# Designing a nanobody against a PilZ domain-containing protein

The site on this PilZ domain-containing protein from Pseudomonadota mixes exposed leucines, loop backbone and charged side chains. A binder must cover the hydrophobic surface while finding partners for the polar groups it buries.

Target: MPSPERRQGTRKPLKYTAMLAHTAGHRLCTLRELSLSGAMLDVGWGALTHDAPVRLMVDLPVDSGVRGYTLSATVARVTTSGTALRFADLDAETLLALSQFLRTH

Starting nanobody: QVQLVESGGGLVQPGGSLRLSCAASGFTVSDGDMYWVRQAPGKGPEWLSHMRAGSGSTKYTDSVKGRFTISRDNAKNTLYLQMNSLKPDDTAVYYCVASLIGESPVDYWGQGTQVTVSS

The two are predicted to dock like this:
């Protein structure tokens, strides 16, 4: 039988520092949630605009330690509680690392 | 309420073929980033394929390129994985995963379907 998480959807709640690259510069941000196709950042409303291209730089655990990944994305939603990103078409290596991290963490 | 139900697994001989289905409800399949992931006994999950929301562009992990094909049928709201030239190493539970961005990003997993490749 599937676990309740699988039937209700899965998101990985986090308090994880990541670097967000934007056309106006780079900012440290808190990564609150992560999925295979997106992320929720604890960045105040008005900091980013809908459809803005960004790059999210995160370190993920891998077999050989920790490896940095750059996740190209666009801003999907900007709300008073945070900013949702939709990842661009990620490469195979990055998707593998994400899938391992999300299932084990 | 989002649900994914996989079917089409079973026992097959090496070199054989199977087509897995993933019936989606609670969302339109073309609006989701859709993935196939498998998990063999004693191993971690292995991402296999991704079909991008909207465009439908596809990517595959190296071990299945040329053998597996992800596709969708929007009229049936169903995702497929055509698996050809199956090998014993393909033995695993296969999961359909939908990644949606609503208020927050969420991944939804199906129950999985067992594929066993053995003489």
């Amino acid at each position: 039988m599937p676990s309740p998480e699988r039937r209700q959807g899965t998101r990985k709640p986090l308090k994880y520092t990541a670097m967000l690259a934007h056309t106006a510069g780079h900012r440290l941000c808190t990564l609150r949630e992560l999925s295979l196709s997106g992320a929720m950042l604890d960045v105040g409303w008005g900091a980013l605009t809908h459809d803005a291209p960004v790059r999210l730089m995160v370190d993920l655990p891998v077999d050989s330690g920790v490896r940095g990944y750059t996740l190209s994305a666009t801003v999907a939603r900007v709300t008073t509680s945070g900013t949702a990103l939709r990842f661009a078409d990620l490469d195979a290596e990055t998707l593998l690392a994400l899938s391992q991290f999300l299932r084990t963490h | 309420q989002v649900q994914l139900v996989e079917s089409g697994g079973g026992l097959v001989q090496p070199g054989g073929s199977l087509r897995l289905s993933c019936a989606a409800s609670g969302f339109t399949v073309s609006d989701g980033d859709m993935y196939w992931v498998r998990q063999a006994p004693g191993k971690g999950p292995e991402w296999l394929s991704h079909m991008r929301a909207g465009s439908g562009s596809t990517k595959y992990t190296d071990s299945v390129k040329g053998r597996f094909t992800i596709s969708r049928d929007n009229a049936k709201n169903t995702l497929y994985l055509q698996m050809n030239s199956l090998k014993p190493d393909d033995t695993a539970v296969y999961y359909c995963v939908a990644s949606l961005i609503g208020e927050s990003p969420v991944d939804y997993w199906g129950q999985g379907t067992q594929v066993t490749v053995s003489s």

All structures, and every gain or loss of binding, are computed rather than measured. Numbering is sequential along each chain, not by an antibody scheme. Each trial edits the template, the best design so far, and its edits are kept only where stated. Residues belong to the binder unless marked as the target's.

## Trial 1: Y35G+E103Q

In CDR1, Y35 hydrogen-bonds to the backbone of target L36 and lies against target L36 and L95. E103 in CDR3 only grazes target M40 and R77. Predicted affinity after Y35G+E103Q stands far below the template's, with no reliable binding mode. Losing the ring probably uncovers the leucines, although the edits are not tested separately.

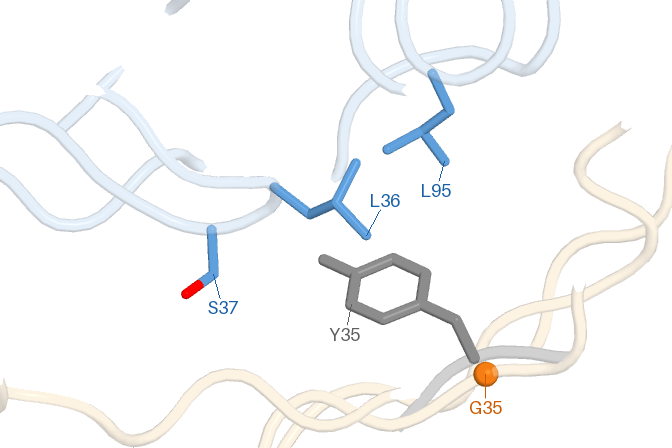
Y35G near target L36, S37 and L95, with the old side chain gray, the new one orange and target residues blue. These views use one predicted model apiece and draw its polar contacts as dashes; the discussion ignores those that don't recur across predictions.

## Trial 2: D33A+Y35P

D33 in CDR1 touches target S37 and forms a salt bridge with target R86, while Y35 covers the leucines. The modeled pair appears to impair binding severely, leaving the placement uncertain. Alanine cannot pair with arginine, and proline may distort the strand besides removing the ring.

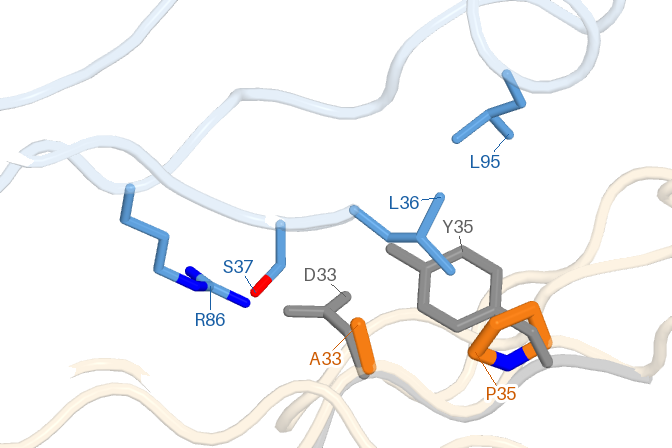
Y35P and D33A near target L36, S37, R86 and L95.

## Trial 3: D33N+I101T+D107G

Both D33 and the CDR3 residue I101 contact target R86. D107 pairs its backbone with target T10, touches target S35 and hydrogen-bonds to the backbone of target L36. According to the prediction, this variant binds much worse than the template and has no dependable pose. Lost carboxylates and a more flexible CDR3 could both contribute.

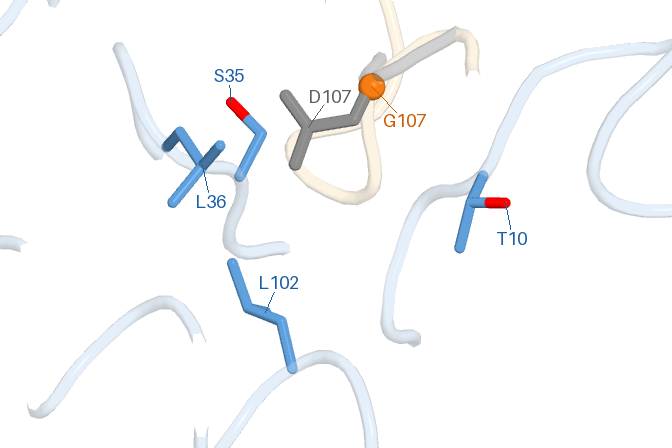
D107G near target T10, S35, L36 and L102.

## Trial 4: V106Y+Y108N

In CDR3, V106 rests on target G9 and T10, and Y108 on target Q8 and G9. Once both edits are made, the binder is expected to grip far more loosely, in no well-defined orientation. Moving the aromatic bulk may spoil the fit against the target's N-terminal segment.

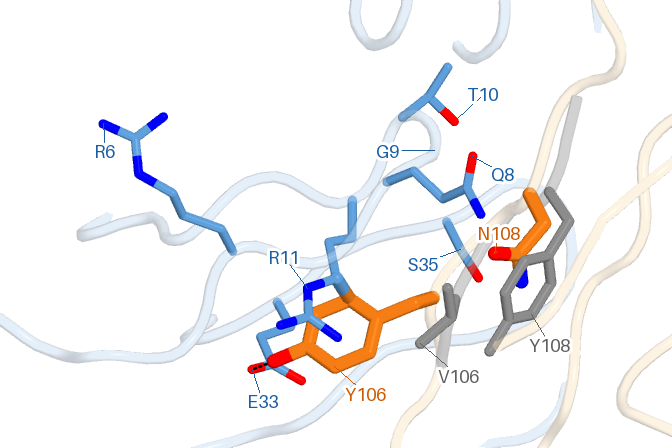
V106Y and Y108N near target Q8, G9 and T10.

## Trial 5: D33F+R52L+S104E

D33 pairs with target R86. R52 in CDR2 sits near that same positive charge, hydrogen-bonds to the backbone of target F87 and touches target A88 and D89. S104 in CDR3 hydrogen-bonds to target E33. Computed affinity falls well below the template's, and no credible complex emerges. Placing two hydrophobic side chains against a charged patch is one plausible cause.

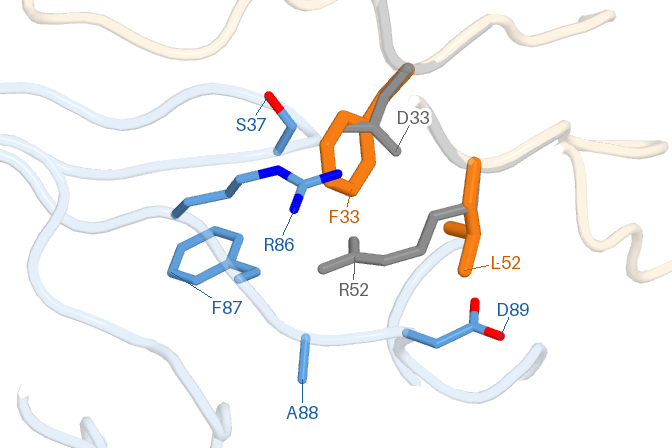
D33F and R52L near target R86, F87 and D89.

## Trial 6: S99T+I101V+P105E

Within CDR3, S99 hydrogen-bonds to target S35 and S37, I101 touches target R86, and P105 lies on target G38 and A39. In the model, these edits appear to weaken binding greatly, and the pose is unresolved. Replacing a rigid proline with a charged residue may unsettle the loop, though the subtler edits could also matter.

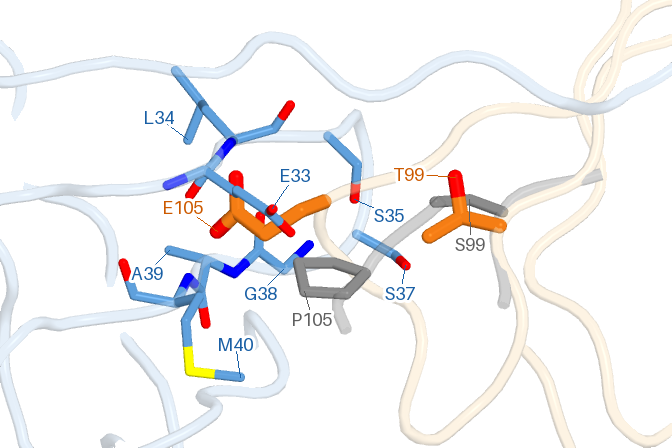
P105E and S99T near target S35, S37, G38 and A39.

## Trial 7: D33G+A53S+S104A

D33 and the backbone of A53 in CDR2 both engage target R86, while S104 bonds to target E33. The prediction has this variant binding far worse than the template, without a trustworthy pose. Two polar side chains are removed, apparently with nothing to compensate.

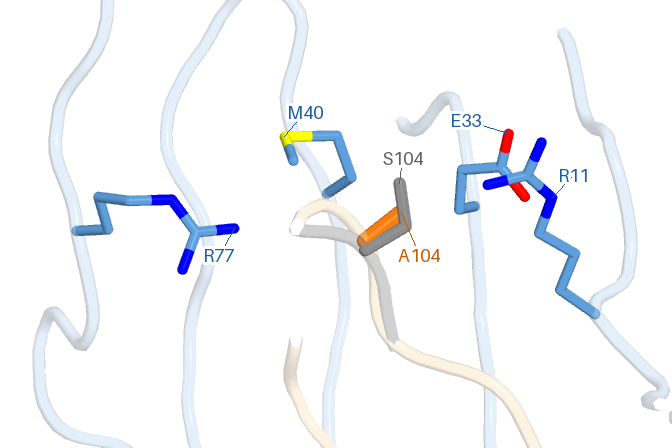
S104A near target R11, E33, M40 and R77.

## Trial 8: L100I+S104E

L100 in CDR3 just brushes target S37, and S104 hydrogen-bonds to target E33. With these edits, the binder is expected to grip more tightly, and the variant becomes the template.

The pose shifts. E104 forms a salt bridge with target R77, while I100 makes no stable contact. Framework P45 and W47 gain backbone hydrogen bonds to target S99, and W47 reaches target L96. D33 loses its contacts, and R52 leaves the repulsive neighborhood of target R86. The new charge pair plausibly favors this arrangement, but S104E is never tested alone and did not rescue trial 5.

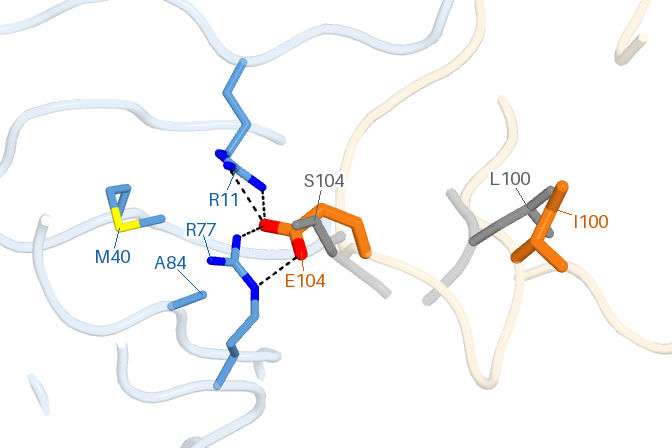
S104E and L100I, with target R11, M40, R77 and A84.

## Trial 9: Y35A+Y108L

Y35 now rests on target L36, and Y108 has no lasting contact. Predicted affinity after Y35A+Y108L stands far below the template's, with no convincing pose. As with glycine and proline, alanine at 35 probably leaves the leucine poorly covered.

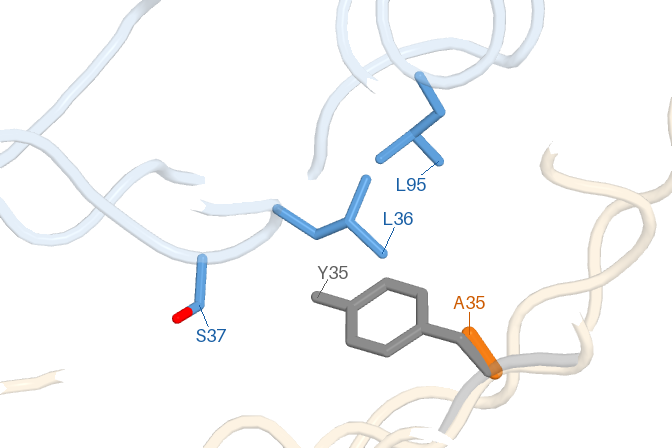
Y35A near target L36, S37 and L95.

## Trial 10: Y35H+Y108H

The same tyrosines change, one touching target L36 and the other lacking a steady partner. The modeled pair appears to enhance binding and is carried forward.

H35 keeps the contact with target L36, and H108 remains unengaged. W47 now also meets target L36, P105 reaches target L85, and D107 bonds to the backbone of target S37, although P105 loses a backbone bond to target S35. A smaller ring may let its neighbors settle closer while still covering the leucine, but H108 could contribute indirectly.

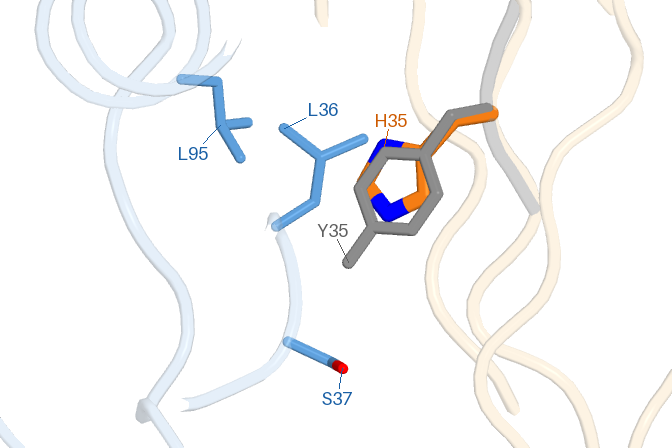
Y35H near target L36, S37 and L95.

## Trial 11: R52W+D107Y

R52 now forms a salt bridge with target D89, and D107 hydrogen-bonds to target L36 and S37. According to the prediction, the variant binds much worse than the template and cannot be placed reliably. Bulky aromatics seem poor substitutes for these charged contacts.

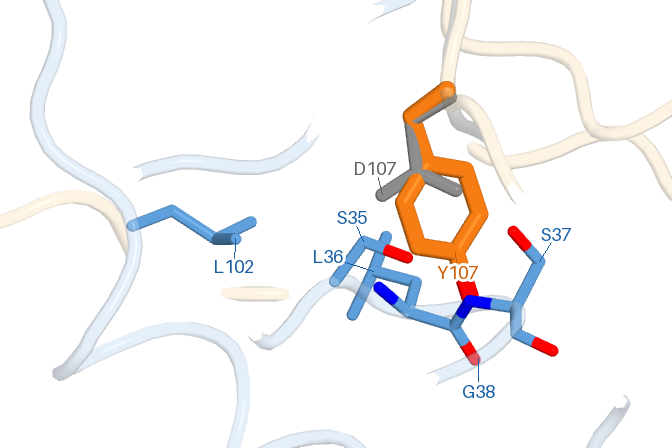
D107Y near target S35, L36, S37 and G38.

## Trial 12: R52K+P105L

R52 pairs with target D89. P105 nestles against target A76, L85 and R86, and its backbone bonds to target S37. After both edits, the expected grip is far looser than the template's.

K52 retains the salt bridge, but the pose shifts. L105 moves to target E33, G38, A39 and M40, and despite some new contacts elsewhere, W47 loses target L36 and L96. With the charge pair preserved, the proline replacement is the likelier cause.

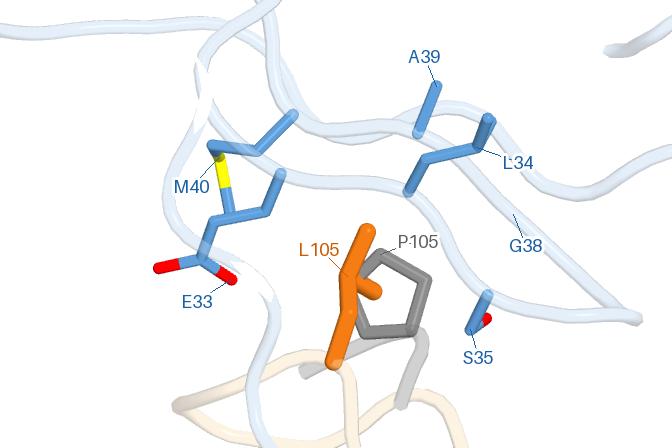
P105L near target E33, G38, A39 and M40.

## Trial 13: S30R+S99R+I101Q

S99 hydrogen-bonds to target S37, whereas S30 in CDR1 and I101 have no persistent contact. Computed affinity rises above the template's, and all three edits are kept.

R99 lies against target S37 and hydrogen-bonds to the backbones of target S37 and F87, while P105 loses its backbone bond to target S37. R30 and Q101 stay unengaged. Arginine's reach to backbone carbonyls is a plausible explanation, though its effect is not isolated.

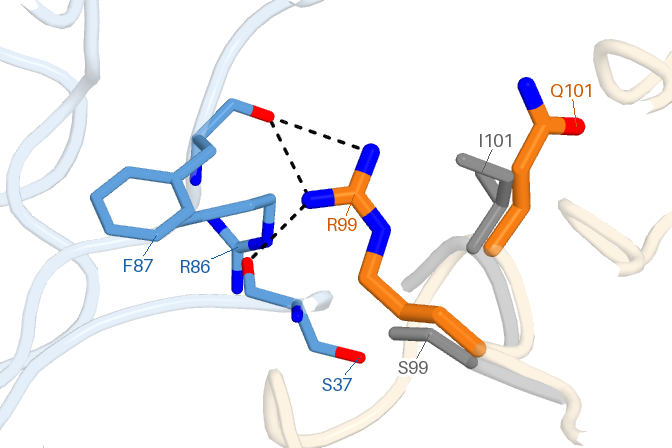
S99R and I101Q near target S37, R86 and F87.

## Trial 14: H50I+K59H

In CDR2, H50 rests on target L95, while K59 forms a salt bridge with target D89 and runs along target L90, D91 and A92. The modeled edits appear to impair binding heavily, leaving no secure pose. Histidine, shorter and mostly neutral, probably cannot replace the lysine, and isoleucine may fit less well than a flat ring.

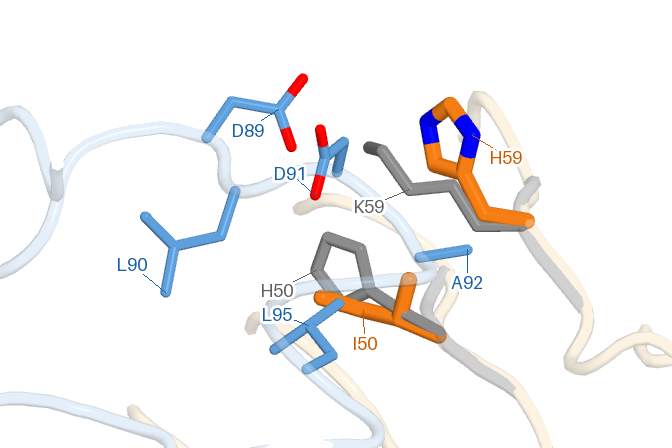
K59H and H50I near target D89, L90, A92 and L95.

## Trial 15: H50I+K59S+R99L

H50 and K59 contact target L95 and D89 respectively, and R99 bonds to target S37 and F87. The variant is predicted to bind far worse than the template, with its orientation undetermined. Serine forfeits the salt bridge and leucine the side-chain hydrogen bonds, although H50I, shared with trial 14, could also be responsible.

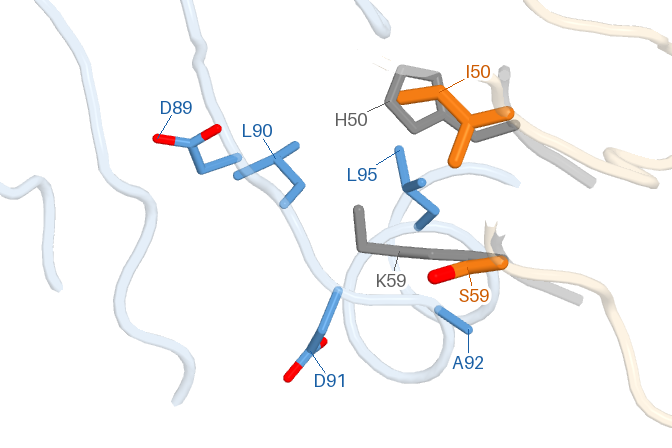
K59S and H50I near target D89, L90, A92 and L95.

## Trial 16: H35Y+P105V

H35 touches target L36, and P105 sits against target S37, A76 and R86. Once these edits are made, the binder is expected to hold much more loosely, without a settled pose. Tyrosine served in earlier templates, so suspicion falls mainly on losing the proline, although the larger ring may no longer fit.

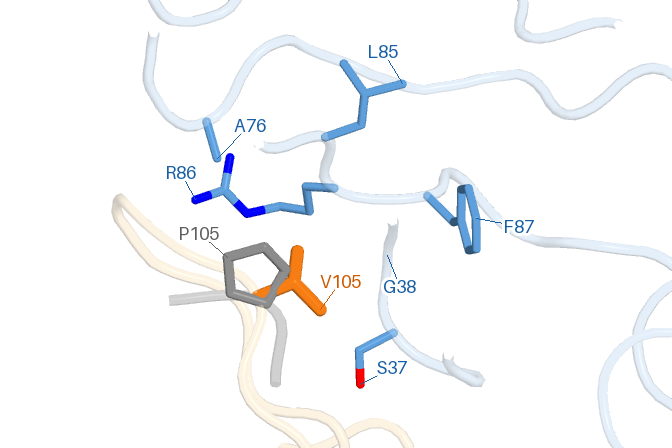
P105V near target S37, A76, L85 and R86.

## Trial 17: H50Y+D107R

H50 contacts target L95, and D107 hydrogen-bonds to target L36 and S37. Predicted affinity after H50Y+D107R stands far below the template's, and no reliable complex forms. Arginine cannot accept hydrogen bonds as aspartate does, and tyrosine may crowd the leucine.

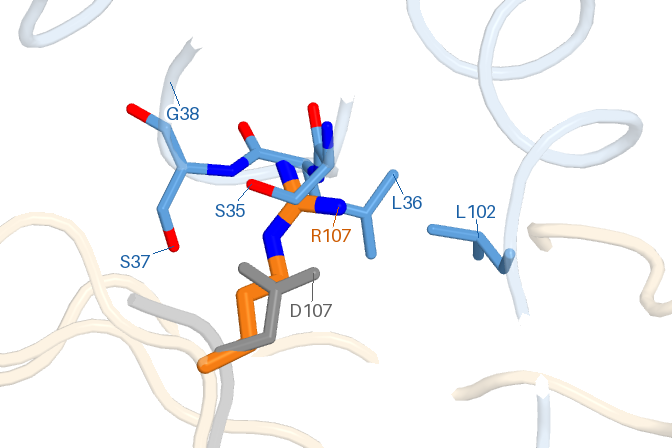
D107R near target S35, L36, S37 and G38.

## What the target wants from a binder

The best design comes from trial 13 and carries S30R+Y35H+S99R+L100I+I101Q+S104E+Y108H. It is predicted to bind far better than the starting nanobody, with a confidently modeled interface.

Final nanobody: QVQLVESGGGLVQPGGSLRLSCAASGFTVRDGDMHWVRQAPGKGPEWLSHMRAGSGSTKYTDSVKGRFTISRDNAKNTLYLQMNSLKPDDTAVYYCVARIQGEEPVDHWGQGTQVTVSS

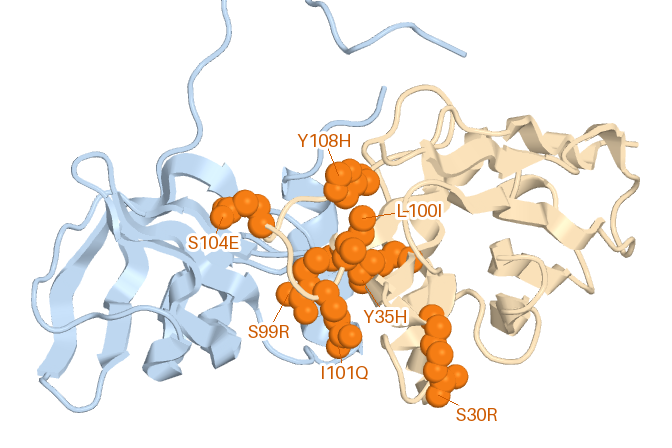
The final complex, with the target pale blue, the binder pale orange and side chains that differ from the start as orange spheres.

The predictions favor rings over the target's hydrophobic patch: H35 on target L36, H50 on target L95, and W47 across both and target L96. Framework V37, P45 and W109 cover target L102. Around these, they favor complementary charges, with R52 and K59 facing target D89 and E104 facing target R77. The loop at target L36 and S37 suits hydrogen-bonding partners, namely the short acceptor D107 and the long donor R99, with a compact P105 alongside.

The predictions disfavor variants that remove the ring at 35, replace H50, P105 or D107, or drop the positive charge at 52 or 59. Because every trial combines edits, these preferences for individual positions remain inferences.